# Editing a minibinder against an RHS repeat domain-containing protein

Our target was an RHS repeat domain-containing protein from Pasteurellaceae.

Target sequence, possibly a single domain: MQNSDNPTACTTLCTAPDGTTTEFIRNQYGLLTEVKSTVGQRQQLEQFHYDPQHRLTEALDSEQRRIQLGYDDKDRLSRFTNGRGYQWQYGYNAQHKLSRINRPN

Starting minibinder: SLPPRLGLLMEKGEVITVAIIYRDDDGDYNPDVRPMPADSPEARRFYAGEPDPNAIYIPVDEEARRRYRR

Modelled complex:
């Protein structure tokens, strides 16, 4: 659903039990790009970046802690890297079901 | 019962794989990747655009993205 003043932007507001209002901002393709909170900094992912295939590849919080995501040749999540550089890897069987998880130590 | 934005066709018994990203006690964002029913409360919350203060849900394959796009 579009906001009344800008047909290329869409905003969803959510109010938490503690009164925090969070704004979810989407780009022209409907992809979430930014999260803003009104009650000061919350430690949460706030910026979201996508590749030309509209897949999430990176997100950051206000302190620049970052996650990174990578995909295999069949467009499935195969790698996740957290802000400390620890990597998870995912494999899939012939039925496209998750069949392997390699976790960092 | 259906979300106002009907870009996702829900089928009973369908399972998708999603990444759930949540913050640990040290402040790092880590993944929990697992299957879930397409009609689960978590999946419905994501499709409806409702935030989850404890987790971010990312569809991990084309089928899951089709369910949760828009």
């Amino acid at each position: 659903m579009q906001n009344s003043d800008n047909p290329t932007a869409c905003t969803t507001l959510c109010t938490a039990p503690d009164g925090t209002t969070t704004e979810f901002i989407r780009n022209q393709y409907g992809l979430l790009t930014e999260v803003k909170s009104t009650v000061g900094q919350r430690q949460q992912l706030e910026q979201f970046h996508y590749d030309p295939q509209h897949r999430l590849t990176e997100a950051l919080d206000s302190e620049q802690r970052r996650i990174q995501l990578g995909y295999d040749d069949k467009d499935r999540l195969s790698r996740f890297t957290n802000g400390r550089g620890y990597q998870w890897q995912y494999g899939y069987n012939a039925q496209h079901k998750l069949s392997r998880i390699n976790r960092p130590n | 019962s259906l979300p106002p934005r009907l870009g996702l066709l829900m089928e009973k018994g369908e399972v998708i794989t999603v990444a759930i990203i949540y913050r640990d006690d040290d402040g790092d964002y880590n993944p929990d990747v697992r299957p879930m029913p397409a009609d689960s409360p978590e999946a419905r919350r994501f499709y409806a655009g409702e935030p989850d203060p404890n987790a971010i849900y990312i569809p991990v394959d084309e089928e899951a993205r089709r369910r949760y796009r828009r």

Every structure and binding effect we discuss was computed, and none was measured.

## Round 1: R to A at position 23, D to A at position 61

The double alanine variant ranked lower than the start, which remained the running best. The binder's R23, on strand 2, had hydrogen-bonded to target Q43, and its loop residue D61 had rested against target R76. Neither alanine held a contact, and the binder moved. Either edit could have been responsible.

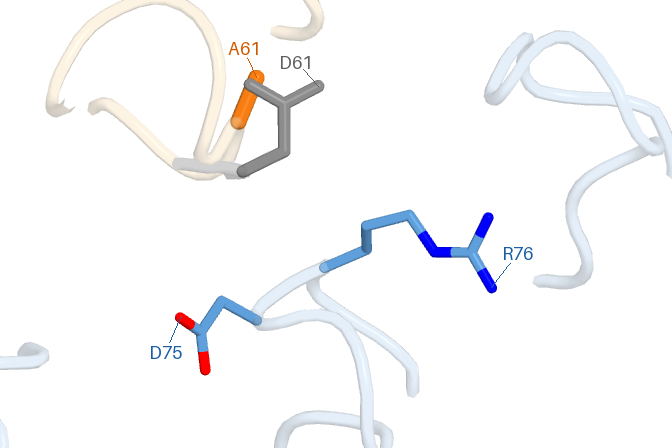
D to A at position 61 beside target D75 and R76, with the old side chain gray, the new orange and the target residues blue. Here and below, any dashes link polar atoms that lie close in one sampled model; the text counts only contacts that most of the models share.

## Round 2: R to W at position 23, R to H at position 69

This pair was predicted to bind far more weakly. The binder's W23 lay against target D61 and R65, giving up arginine's hydrogen bonds to Q43, while its H69 lost a faint loop contact with target H54. New contacts along binder strand 1 apparently could not compensate.

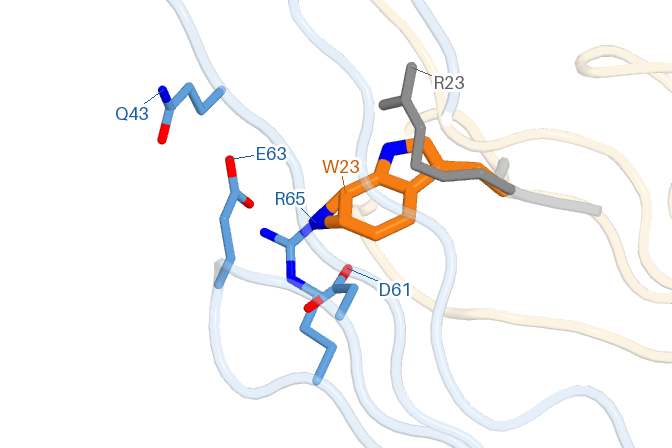
R to W at position 23, with target Q43, D61, E63 and R65.

## Round 3: P to I at position 31, D to H at position 61

These edits badly underperformed in silico. The binder's P31, on strand 3, had nestled against target F80 and W88, as proline often does with aromatic rings, and its D61 had touched target R76. The variant could not be placed reliably, so its contacts were unknown.

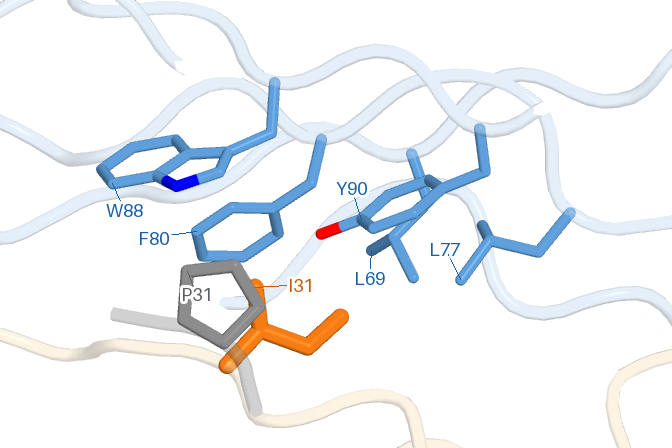
P to I at position 31, with target F80, W88 and Y90.

## Round 4: R to Q at position 65

Glutamine ranked about level with the running best and was not kept. On binder helix 2, it preserved arginine's hydrogen bond to the backbone of target D75 but lost the packing against R55 and D75. As the pose shifted, other gains and losses may have cancelled.

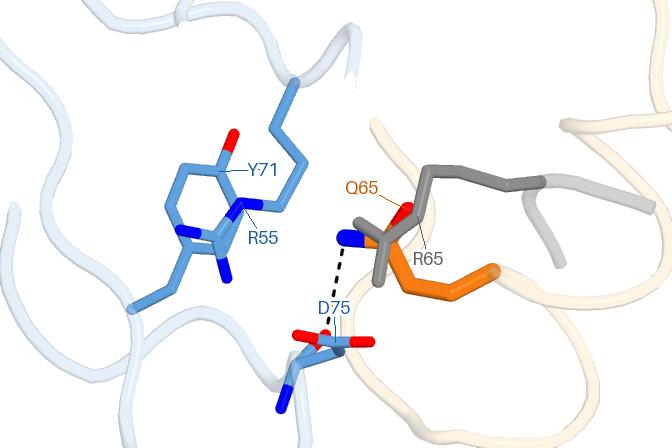
R to Q at position 65, with target R55, Y71 and D75.

## Round 5: D to A at position 28, V to A at position 33

The result was expected to be a far weaker binder. On binder strand 3, D28 had formed salt bridges with target R65 and R84, and V33 had touched target Y90. Removing both charge and nonpolar bulk plausibly hurt, but there was no trustworthy pose to inspect.

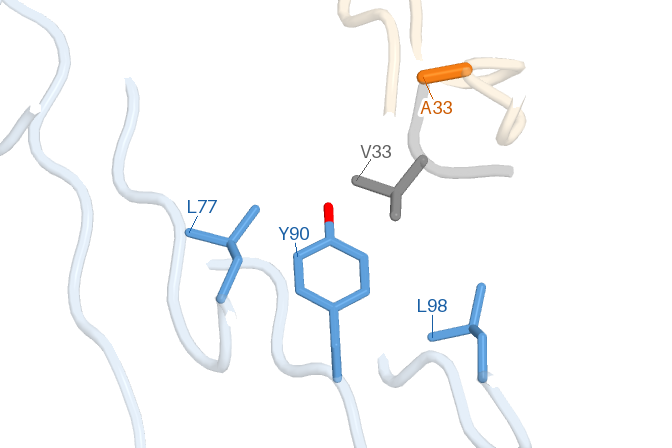
V to A at position 33, overlaid on the earlier pose, with target L77, Y90 and L98.

## Round 6: R to E at position 5

Reversing this charge left predicted binding essentially unchanged, so we still had the start as the running best. Neither side chain on binder strand 1 steadily touched the target, which may explain the tolerance, although binder D28 lost its salt bridge to target R65.

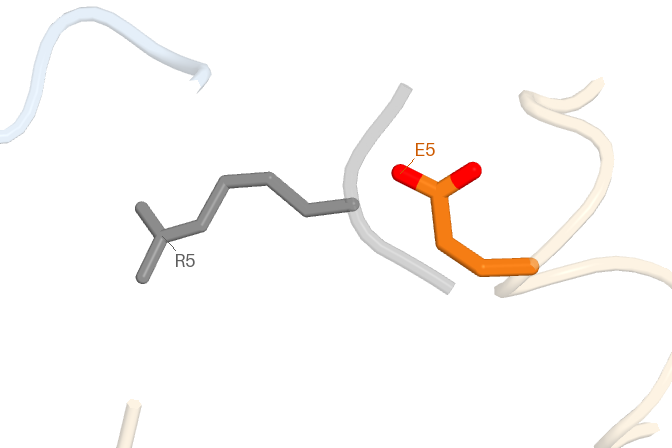
R to E at position 5, with the old binder overlaid on the new pose and no target residue near enough to draw.

## Round 7: D to N at position 61

Asparagine ranked higher and gave us a new running best. This binder loop position traded its contact with target R76 for a glancing one with D75, an acidic neighbor that may suit a neutral amide better.

The binder also resettled, bringing its L6 onto target F48 and its L8 onto target L56 and L69. That hydrophobic packing may have outweighed the hydrogen bonds lost at target Q43 and Q44.

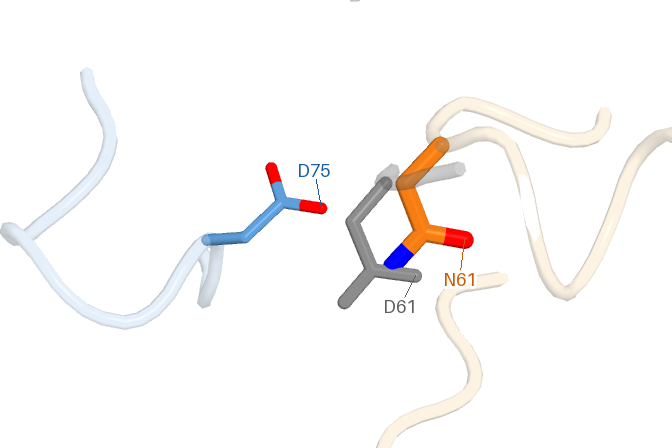
D to N at position 61 near target D75, with the old binder overlaid on the new pose.

## Round 8: P to I at position 31, R to N at position 65

Together, these were predicted to diminish binding sharply. Binder P31 had met target F80 and W88, while binder R65 had by now hydrogen-bonded to the backbone of target H54. No dependable pose emerged. Both rounds with I31 ended this way, casting suspicion on it, though it was never tested alone.

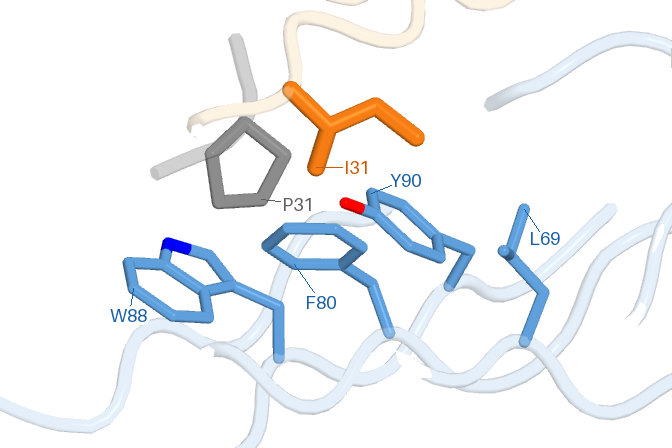
P to I at position 31, with target L69, F80, W88 and Y90.

## Round 9: G to I at position 7, K to E at position 12

This variant outperformed the running best in silico and replaced it. On binder strand 1, I7 had no lasting target contact, like the glycine before it, but a branched side chain may have steadied the strand. Binder E12 leaned on target K74, surrendering lysine's hydrogen bond to that residue's backbone and its contacts with target R76 and H96.

In the shifted pose, binder L6 reached target L45 and binder M10 reached target Y71 and D75, while binder L8 lost its packing. We could not credit either edit separately.

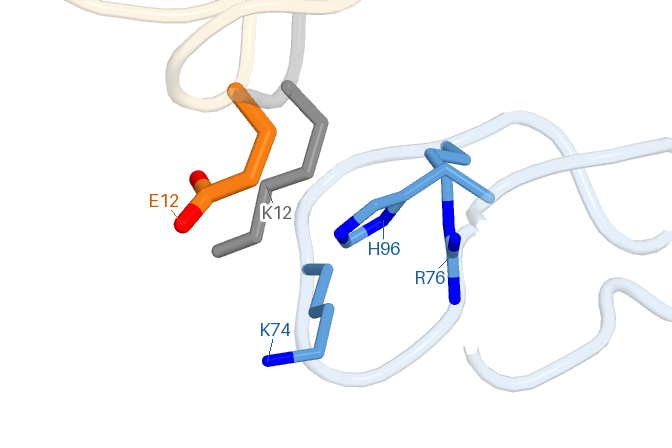
K to E at position 12, with target K74, R76 and H96.

## Round 10: E to K at position 12, V to T at position 33

The ranking hardly moved, and neither edit was carried forward. Binder K12 recovered its earlier contacts, and binder T33 kept valine's packing against target Y90 while adding a hydrogen bond. This hinted that E12 was dispensable, unless threonine masked its loss.

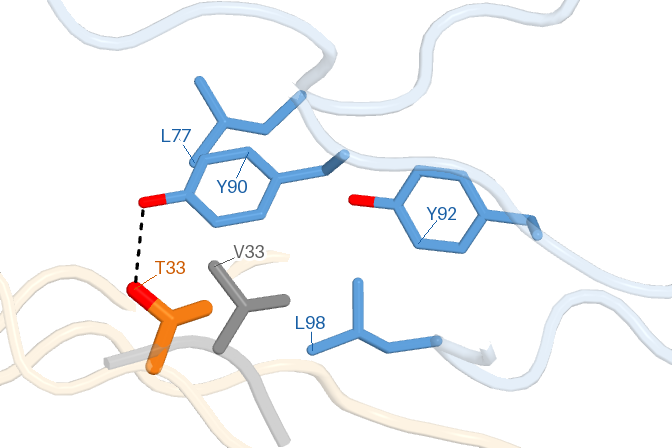
V to T at position 33, with target L77, Y90, Y92 and L98.

## Round 11: R to L at position 5

With leucine, the design was predicted to bind more weakly. Both side chains merely grazed target Q43 and Q44, so local contacts did not explain it. Farther along the strand, the binder's M10 and E12 lost packing.

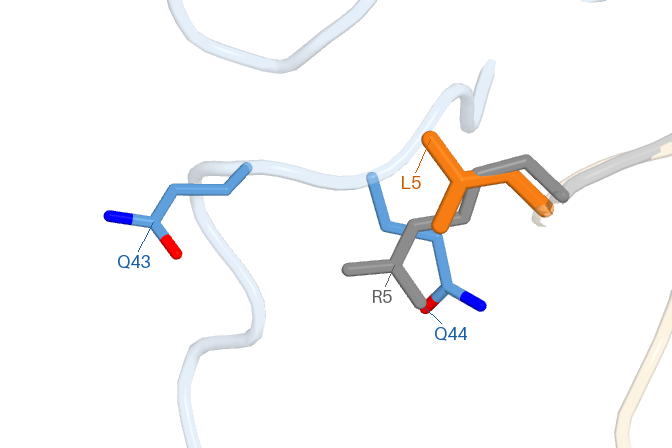
R to L at position 5, with target Q43 and Q44.

## Round 12: E to V at position 62, R to S at position 69

This combination ranked far lower. On binder helix 2, E62 had brushed target H54, whereas V62 brushed target Q53, R55 and D75. Binder position 69 held no contact either way. The cost may have come from a change of pose that pulled binder M10 off target Y71, D75 and R76.

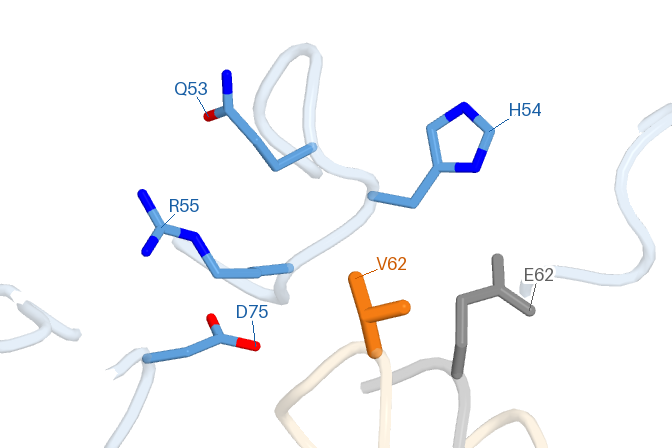
E to V at position 62, with target Q53, H54, R55 and D75.

## Round 13: G to Q at position 27

Glutamine here was predicted to diminish binding greatly. The backbone of binder G27, on strand 3, had hydrogen-bonded to target R65. Its replacement held no contact, and the pose moved. Glycine may have allowed a backbone shape or close approach that glutamine could not.

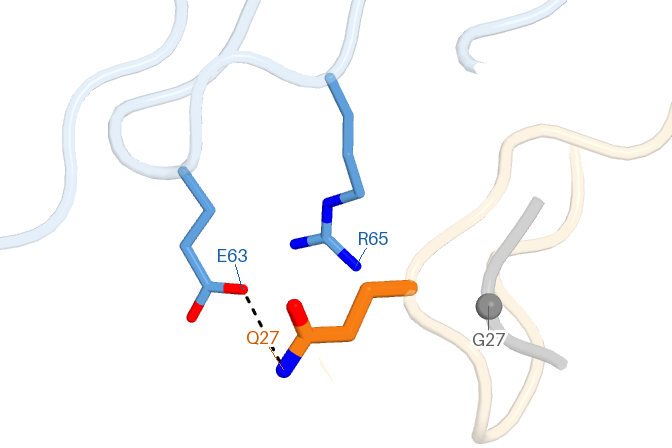
G to Q at position 27, with target E63 and R65.

## Round 14: D to S at position 26

Serine underperformed in silico. This binder loop residue went from skimming target R65 to skimming target R84, and binder N61 lost a hydrogen bond to target D75. A negative charge near those arginines may have helped even without firm contact.

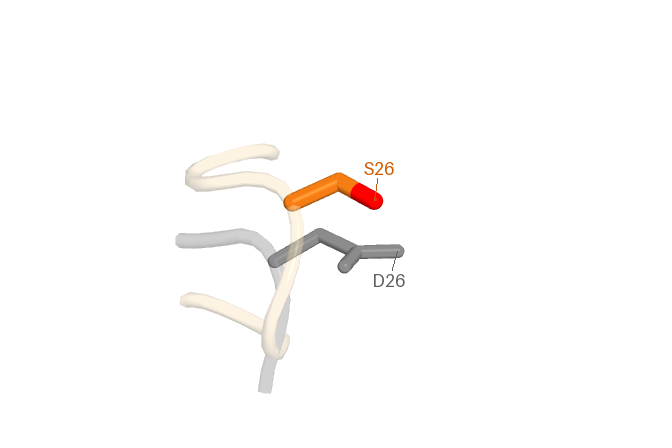
D to S at position 26, with no target residue near enough to draw.

## Round 15: M to V at position 10

The valine variant was expected to be a weaker binder. From binder strand 1, the long, flexible methionine had spanned target Y71, D75, R76 and L77. Valine kept only L77, presumably for lack of reach.

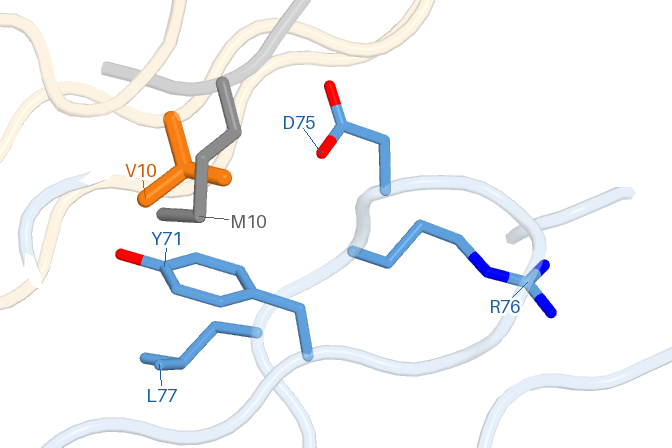
M to V at position 10, with target Y71, D75, R76 and L77.

## Round 16: V to W at position 60

Tryptophan ranked far lower. The binder's loop valine had sat against target R55 and Y71, and the larger ring met Y71 and L77. Meanwhile, binder M10 lost target Y71 and D75, suggesting that tryptophan crowded it out of a shared patch.

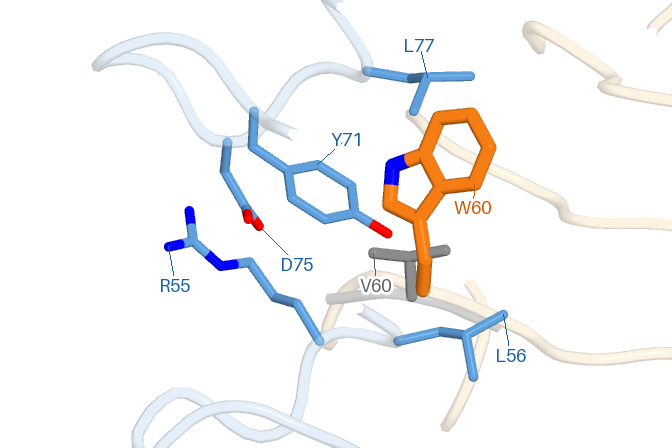
V to W at position 60, with target R55, Y71, D75 and L77.

## Round 17: R to K at position 5, D to E at position 28

These edits performed about as well as the running best in silico and were not retained. Binder K5 lost arginine's faint contacts. Binder E28 kept the salt bridge to target R65 but only packed against target R84, so preserving the charge may have sufficed.

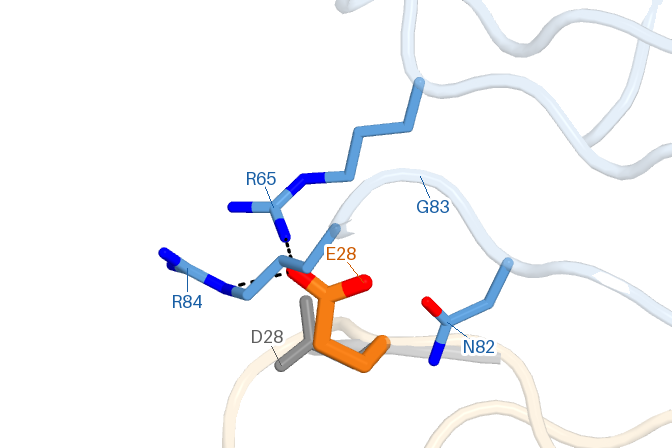
D to E at position 28, with target R65, N82 and R84.

## The final design and what this target wants

The overall best came from round 9 and was predicted to bind far more tightly than the start, with a confidently modelled interface. It carried G to I at position 7, K to E at position 12 and D to N at position 61.

Final sequence: SLPPRLILLMEEGEVITVAIIYRDDDGDYNPDVRPMPADSPEARRFYAGEPDPNAIYIPVNEEARRRYRR

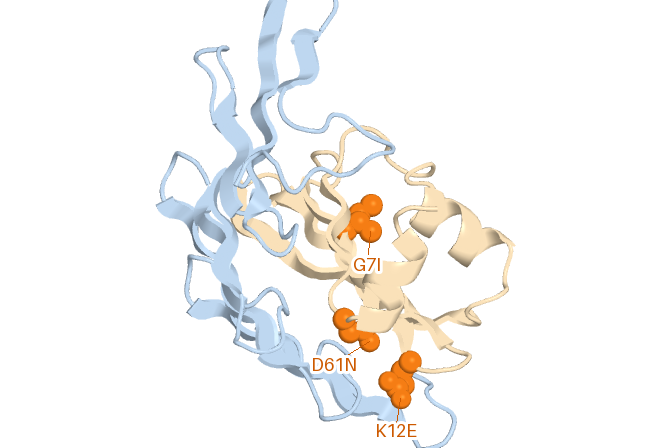
The final complex, with the target pale blue, the binder pale orange and side chains changed from the start as orange spheres.

So what did the predictions favor? First came nonpolar coverage of the target's strands. Binder L6, I21, Y29, I56 and I58, all unedited, covered target L45, F48, L56, I67 and F80. The models also favored proline at position 31 against target F80 and W88, valine or perhaps threonine at 33 against target Y90, and a long methionine at 10 sharing target Y71 with a compact valine at 60.

Around that core, they favored glycine at binder position 27 and acidic residues at 26 and 28, near target R65 and R84. The best design also kept arginine at 23 for target Q43 and E63, placed a neutral amide at 61 beside target D75, and paired I7 with E12.

The predictions argued against shortening binder M10, enlarging its V60, replacing its G27 with glutamine, putting leucine at position 5, or stripping the negative charges near the target's arginines.